# A nanobody against a DUF1993 domain-containing protein

This site on a DUF1993 domain-containing protein from an Acetobacteraceae bacterium mixes arginines, a lysine and acidic residues with small nonpolar patches, spread over helices and loops. Charged groups are comfortable in water, so a binder must compensate for the water it displaces.

The target sequence is: MSMSMYQASVPLFTQLLGGMKGTLAKAKAHAEAKNIEASALLEDRLFPDMFKLSRQVQQATDMACGVARLAGVDVPSLPTAAASFDDMIVRVDAALAFLGGLKAGQIDGSEAKDVTITLRAGPRSFTGQNYLMTWLIPHTTFHITTAYNTLRHRGVEIGKRDFLG

The starting nanobody is: QVQLAETGGGLVQPGGARTLSCAASESVSSFLETGWYRQAPGKPRELVAEISRDGGIMYGDSLKGRFTISRDNAANTVNLQMNNLAPEDTALYYCNAAVVRRLKLYEYWGQGTQVTVSS

Predicted structure:
């Protein structure tokens, strides 16, 4: 018995993005309670050569929505405003709404589908299974974890339960 | 060292439009982030718009879709189209680039270009 491509993607990304929405909401409350400018957290980096928090959120939502290529639909254009935690949450909600509109029949059976993405170094091709398992899941998880770690490092009171959603 | 040169500032009437251009001494497509900041008198410097190496765009507060950032790799510029300008948009506009070399982040700033919207 194999796991469905849908069950391995949409429910997973939905749970992780839901967790990230929750940690962003707690970061907003933390900033308000401590009189911290939102930009001080949104522009913060876990290390100098890593993406700032707002870019980590952008990358996480983009990677999760990359499941569009398994479903045979266009990758959505997500909101680009990035000045506030509310802007970040609006973006996460748009990604969640996109995922919520996908049906199992669009994604199941895509294991052997050819998926090509364009990288700076040129095109890269995957099977649908490899695209999901070696690209989308690792990248989505990396960016959500990094966003979590950036906030936790700055003292936002979040834990593993918040991450998992 | 990366050099950034802003052009396109000046006096504009309310409701008018302006395009600011930032020319870089190195390929803009290789910068981690490139964008525009502004500083009005007595106010802190604030993000206006930025574009990442991967093409991801972010905008700052209160722009309400009036501003558009683009990167022109052939001209080696990062451009800010500003529409429906209002007196609150009066500021010194700075080009900024974040560049990573050998795991270190380097930030470069232009000297800025003044945009003045008559009241």
């Amino acid at each position: 018995m194999s796991m469905s491509m849908y069950q391995a993607s949409v429910p997973l990304f939905t749970q992780l993005l839901g967790g990230m929405k929750g940690t962003l909401a707690k970061a907003k409350a933390h900033a308000e309670a401590k009189n911290i400018e939102a930009s001080a957290l949104l522009e913060d980096r876990l290390f100098p050569d890593m993406f700032k928090l707002s870019r980590q959120v952008q990358q996480a939502t983009d990677m999760a929505c990359g499941v569009a290529r398994l479903a045979g639909v266009d990758v959505p254009s997500l909101p680009t405003a990035a000045a506030s935690f509310d802007d970040m949450i609006v973006r996460v909600d748009a990604a969640l709404a996109f995922l919520g509109g996908l049906k199992a029949g669009q994604i199941d059976g895509s294991e052997a589908k050819d998926v090509t993405i364009t990288l700076r170094a040129g095109p890269r091709s995957f099977t649908g299974q490899n695209y999901l398992m070696t690209w989308l899941i690792p990248h989505t998880t990396f960016h959500i974890t990094t966003a979590y770690n950036t906030l936790r490092h700055r003292g936002v009171e979040i834990g593993k339960r918040d991450f998992l959603g | 060292q990366v050099q950034l040169a802003e052009t396109g500032g000046g006096l504009v009437q309310p409701g008018g439009a302006r395009t600011l251009s930032c020319a870089a001494s190195e390929s803009v497509s290789s910068f981690l982030e490139t964008g525009w900041y502004r500083q009005a008198p007595g106010k802190p410097r604030e993000l206006v718009a930025e574009i990442s190496r991967d093409g991801g765009i972010m905008y700052g507060d209160s722009l309400k879709g009036r501003f558009t950032i683009s990167r022109d790799n052939a001209a080696n510029t990062v451009n800010l189209q500003m529409n429906n300008l209002a007196p609150e948009d009066t500021a010194l506009y700075y080009c900024n680039a974040a560049v990573v070399r050998r795991l270190k982040l380097y930030e470069y700033w232009g000297q800025g270009t003044q945009v003045t919207v008559s009241s």

Structures and binding effects here are computed estimates, presumably sensible but never measured. Numbering runs sequentially along each chain, not by an antibody scheme, and residues are the nanobody's unless marked as the target's.

At the start, CDR2 lies across target Lys52, Arg55 and Gln58 and reaches target Thr80 and Arg120. CDR1 meets target Arg45, Phe51 and Arg55, while CDR3 covers the target loop around Pro48. Each mutant is built on the running best, initially the starting nanobody, and compared with it.

## CDR2 and the CDR3 contact patch

S52L+L105V is predicted to weaken binding greatly. In the starting design, Ser52 rests against target Arg55, and Leu105 against target Arg45 and Pro48. The mutant cannot be placed reliably, so its contacts are unknown. Leucine may crowd the arginine, or valine may fall short of the proline.

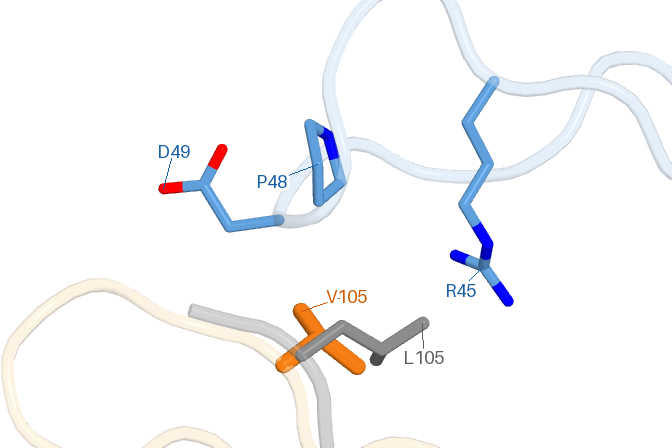
L105V is overlaid on the earlier pose near target Arg45, Pro48 and Asp49, with the old side chain gray, the new one orange and target residues blue. Throughout, dashed lines are the polar contacts of just the one model drawn; the discussion ignores those that don't recur across predictions.

E50Y+S52T+R53N+L105I is a far poorer predicted binder, with no dependable binding geometry. It removes the close approach of Arg53 to the similarly charged target Arg120, but also the carboxylate with which Glu50 bridges target Lys52 and Arg55. Losing those salt bridges is a plausible cost, though the four replacements cannot be separated.

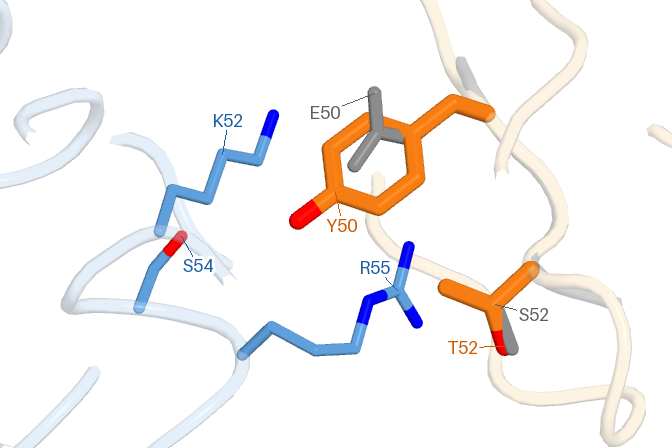
E50Y and S52T are overlaid on the earlier pose beside target Lys52, Ser54 and Arg55.

D54T+L105Y is predicted to destabilize the complex severely. Asp54 only grazes target Phe51 and Gln59, yet its charge may suit this basic neighborhood, and tyrosine may fit poorly where Leu105 sits. Without a trustworthy mutant structure, both ideas remain guesses.

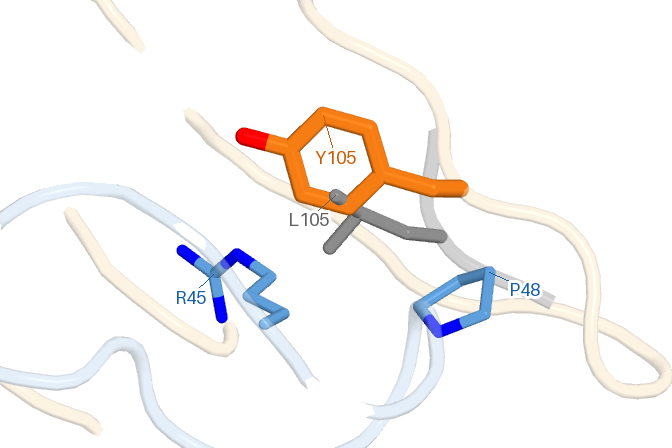
L105Y is shown with target Arg45 and Pro48.

With S52K+R53W+Y59I+L105W, predicted binding is much weaker, and no convincing placement emerges. Lysine would bring a positive charge next to target Arg55, and both tryptophans need extra room. The Tyr59 ring, which lies on target Thr80, also disappears.

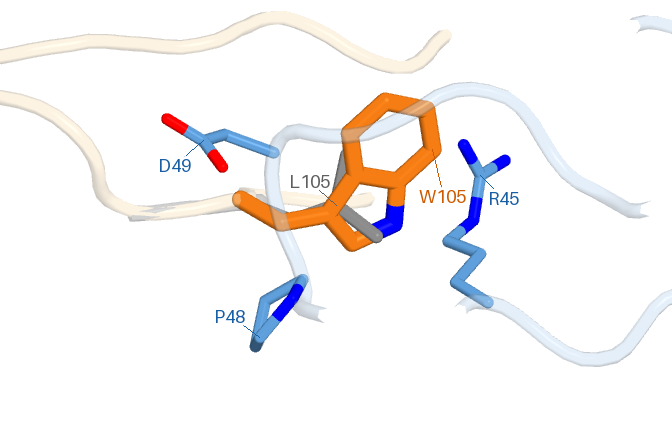
L105W is overlaid on the earlier pose near target Arg45, Pro48 and Asp49.

E50D+V100Y makes a poorer predicted binder. Aspartate keeps the charge of Glu50 but is a methylene shorter, perhaps too short for target Lys52 and Arg55. Tyrosine adds bulk where Val100 meets target Asp49. The mutant's orientation is too uncertain to distinguish these explanations.

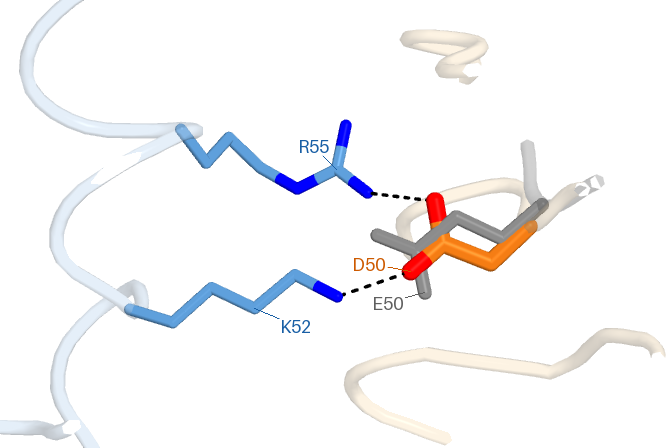
E50D is shown with target Lys52 and Arg55.

## CDR2 from position 53 to 59

R53Y+I57L is predicted to strengthen binding and becomes the running best. Tyr53 still lies against target Arg120, but without the charge repulsion and with a backbone hydrogen bond to it. Leu57 keeps the backbone hydrogen bond to target Gln58, so the tyrosine seems the likelier contributor.

The neighbors rearrange as well. Ser52 gains a hydrogen bond to target Arg55, and Asp54 gains a salt bridge to that arginine and a hydrogen bond to target Gln59. Meanwhile, target Arg55 loses its salt bridges with Glu33 and Glu50 and its hydrogen bond to the Gly56 backbone.

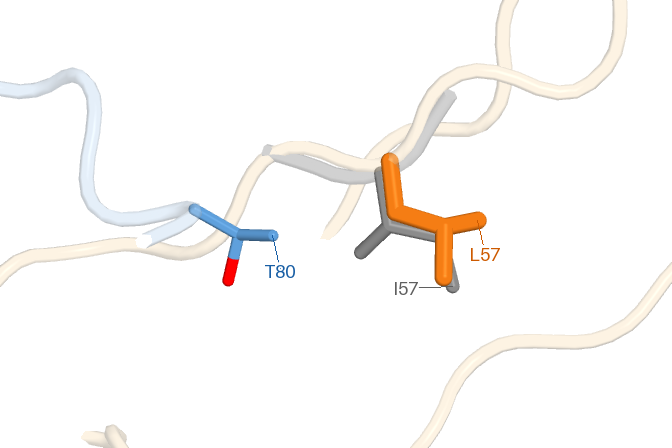
I57L is shown with target Thr80.

G56A+Y59I is predicted to weaken binding sharply and leaves no reliable pose. Gly56 hardly touches target Arg55 here, but glycine allows backbone angles that alanine resists. Tyr59 pairs its backbone with that of target Thr80 and Ala82. Isoleucine could in principle do the same, so the ring may help hold this segment in place.

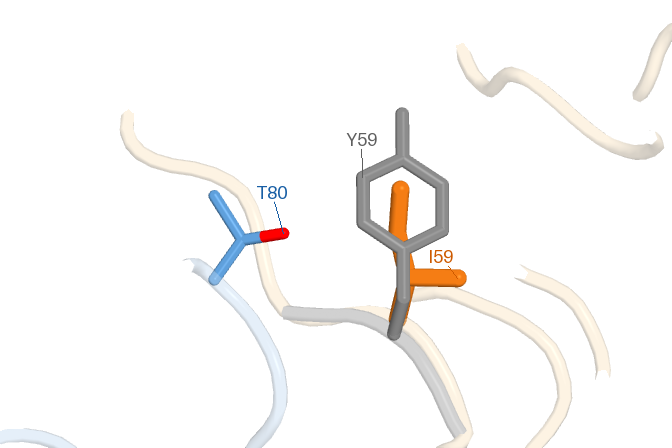
Y59I is shown with target Thr80.

## CDR1 and its neighboring loops

S29D+L103Y+K104N+E107K is a better predicted binder, and all four replacements carry forward. Asp29 keeps the serine's backbone hydrogen bond to target Arg120 and adds a salt bridge. In CDR3, Tyr103 only brushes target Phe47, Pro48 and Asp49, as leucine does, while Asn104 scarcely reaches target Pro48 and Lys107 makes no consistent contact. The salt bridge is the most evident explanation, though it is not tested alone.

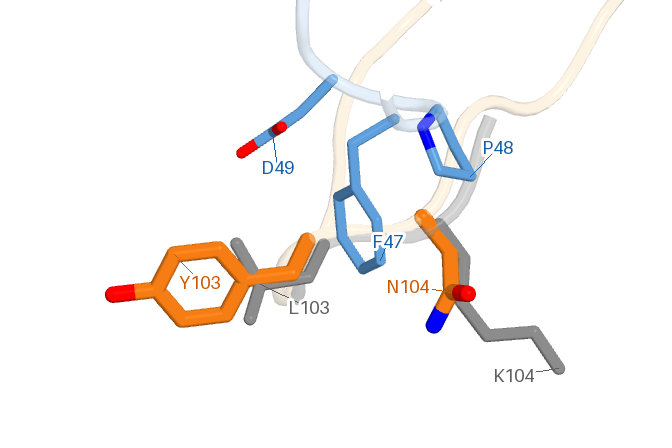
L103Y and K104N are shown with target Phe47, Pro48 and Asp49.

D29E+L32V+L57H+L105F is predicted to destabilize the complex greatly. Despite its charge, Glu29 loses both the salt bridge and the backbone hydrogen bond to target Arg120, suggesting that length matters. Val32 gives up the leucine's contact with target Phe51, whereas His57 and Phe105 keep their predecessors' partners.

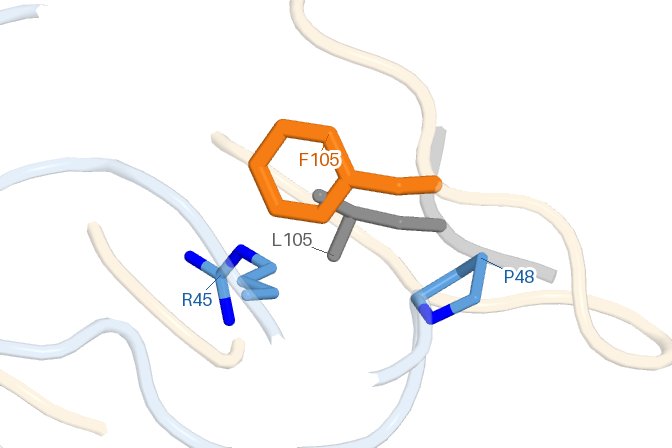
L105F is shown with target Arg45 and Pro48.

For D29R+G56T, the prediction is weaker binding. Arg29 retains the backbone hydrogen bond to target Arg120 but cannot form the salt bridge. Gly56, whose backbone again bonds to target Arg55 in the running best, gives way to a threonine that leans on target Gln58 instead. Tyr59 also loses its packing against target Thr80.

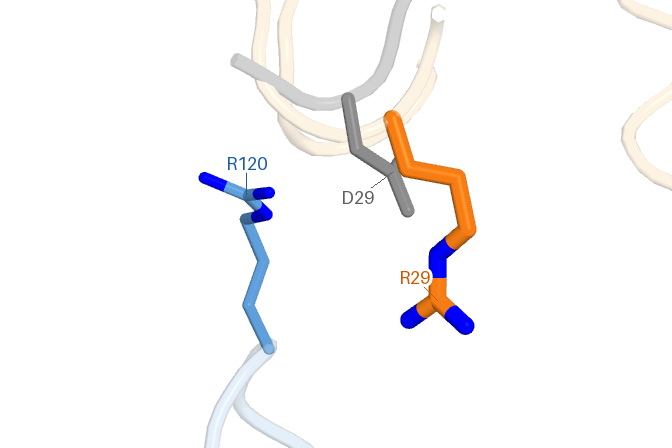
D29R is shown with target Arg120.

## Around target Arg55 and Arg120

S52T+Y53R is a poorer predicted binder. Thr52 reproduces the serine's hydrogen bond and packing with target Arg55. Arg53 loses the tyrosine's hydrogen bonds to target Arg120 and again sets two positive charges together, which probably accounts for the decline.

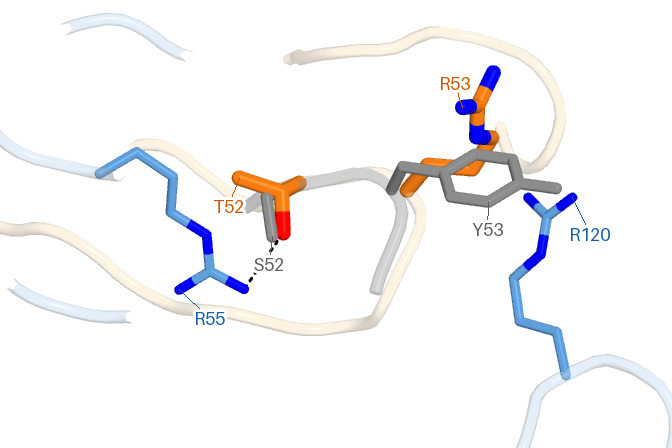
Y53R and S52T are shown with target Arg55 and Arg120.

D29V+M58G is predicted to weaken binding greatly. Val29 keeps only the backbone hydrogen bond to target Arg120. Met58 spreads its flexible, nonpolar side chain over target Lys52, Ser54, Arg55, Gln58 and Ala82, and glycine leaves that surface largely uncovered. New packing between Glu33 and target Lys52 evidently does not compensate.

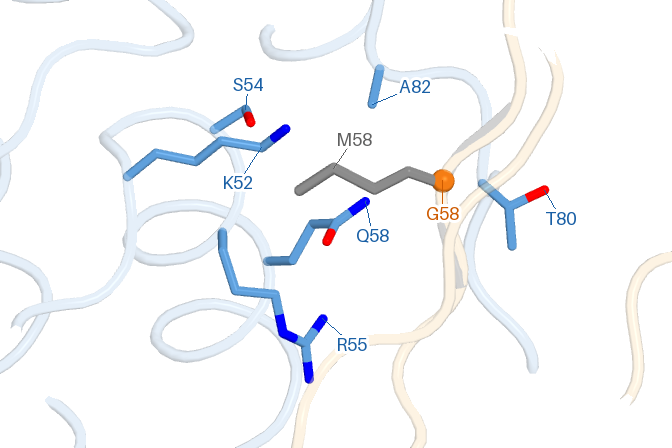
M58G is shown with target Lys52, Ser54, Arg55, Gln58, Thr80 and Ala82.

D29R+E33Q gives a far poorer predicted binder that cannot be positioned with confidence. It removes the carboxylates that pair Asp29 with target Arg120 and Glu33 with target Arg45. Since D29R costs less when combined with G56T, the charge at position 33 probably matters too.

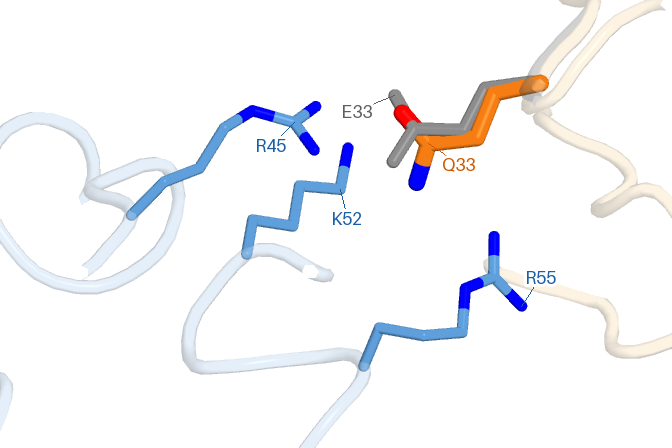
E33Q is overlaid on the earlier pose beside target Arg45, Lys52 and Arg55.

L32A+S52D is predicted to stabilize the complex and takes over as the running best. Asp52 stays against target Arg55 and turns the serine's hydrogen bond into a salt bridge with little added bulk. Ala32 loses touch with target Phe51, so that contact appears dispensable, at least alongside the new charge pair.

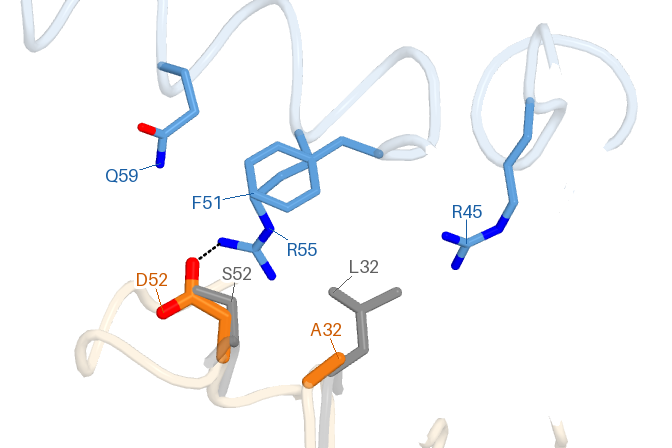
S52D and L32A are shown with target Arg45, Phe51, Arg55 and Gln59.

With Y53K+L57I, predicted binding weakens steeply. Lys53 keeps the packing and backbone hydrogen bond with target Arg120 but loses the tyrosine's side-chain hydrogen bond. The Asp29 salt bridge also goes, perhaps disturbed by the added positive charge, as do the contacts of Met58 with target Lys52 and framework Asp61 with target Ala83. Ile57 still bonds to target Gln58 through its backbone, making lysine the likelier cause.

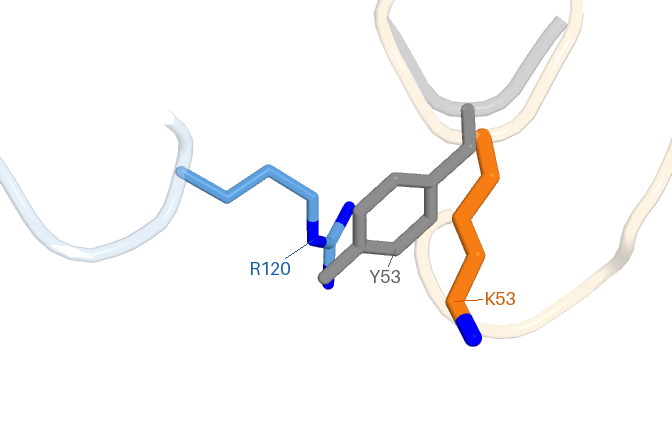
Y53K is shown with target Arg120.

## The packing surfaces of CDR2 and CDR3

Y53F+D54G+M58L+L105N is predicted to destabilize the complex. Phe53 lies on target Arg120 without either hydrogen bond, and Gly54 gives up only a glancing contact. Branched Leu58 covers just target Arg55 and Ala82 of the methionine's patch. Asn105 hydrogen-bonds to the backbone of target Pro48, and the Gly56 and Tyr103 backbones gain bonds to target Arg55 and Asp49, respectively, but these apparently do not repay the losses.

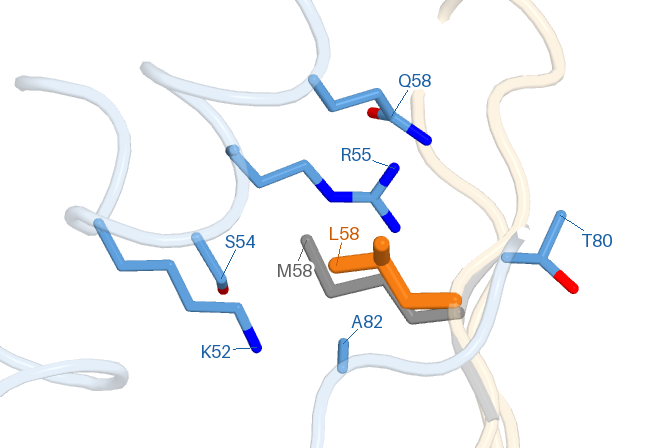
M58L is shown with target Lys52, Ser54, Arg55, Gln58, Thr80 and Ala82.

Y103L+L105N is a much poorer predicted binder, with no credible docking arrangement. Polar asparagine may be a poor substitute for Leu105 against target Arg45 and Pro48. However, the previous mutant also carries L105N and suffers less, and Tyr103 only skims the target, so the contacts do not explain the size of this loss.

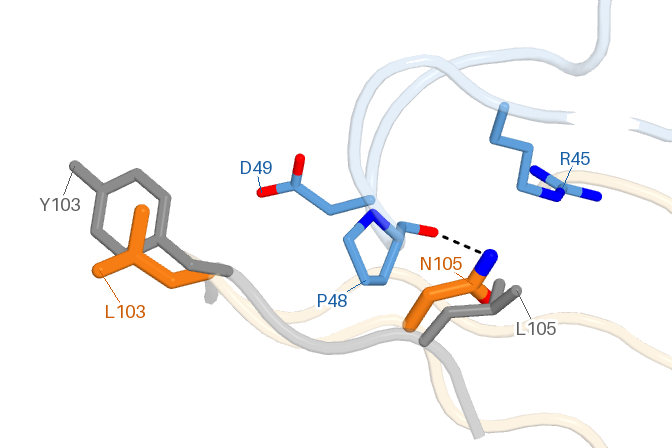
L105N and Y103L are shown with target Arg45, Pro48 and Asp49.

## The whole interface

The best design overall is S29D+L32A+S52D+R53Y+I57L+L103Y+K104N+E107K. It is a far better predicted binder than the starting nanobody, although confidence in its modelled interface is only moderate.

Its sequence is: QVQLAETGGGLVQPGGARTLSCAASESVDSFAETGWYRQAPGKPRELVAEIDYDGGLMYGDSLKGRFTISRDNAANTVNLQMNNLAPEDTALYYCNAAVVRRYNLYKYWGQGTQVTVSS

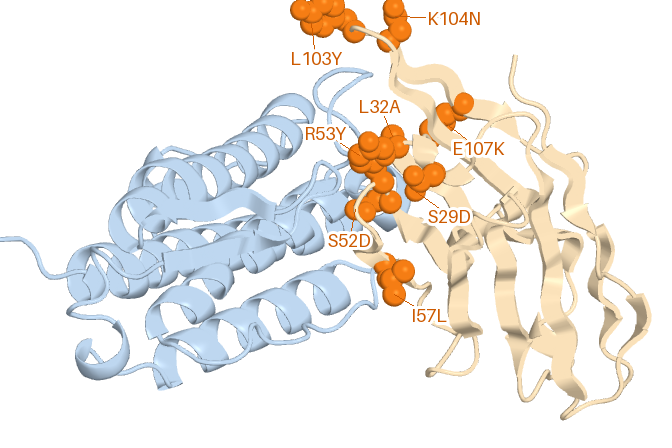
The final complex is shown with the target pale blue, the nanobody pale orange and the side chains that differ from the start as orange spheres.

The predictions favor acidic partners of suitable length for the target's basic residues: Asp29 for target Arg120, Glu33 for target Arg45, Glu50 for target Lys52 and Asp52 for target Arg55. At position 53 they favor tyrosine, a neutral ring that both packs against and hydrogen-bonds to target Arg120.

They also favor keeping the long, flexible Met58 across the target helix, with Leu57 and Tyr59 making backbone hydrogen bonds on either side, and aliphatic Val100 and Leu105 on the target loop around Pro48. Every mutant that replaces Leu105 fares worse, although, like all replacements here, these are never tested singly.

The changes to avoid, on these predictions, are positive charge at positions 29, 52 or 53, removal or resizing of the paired acids, and loss of the broad packing by Met58.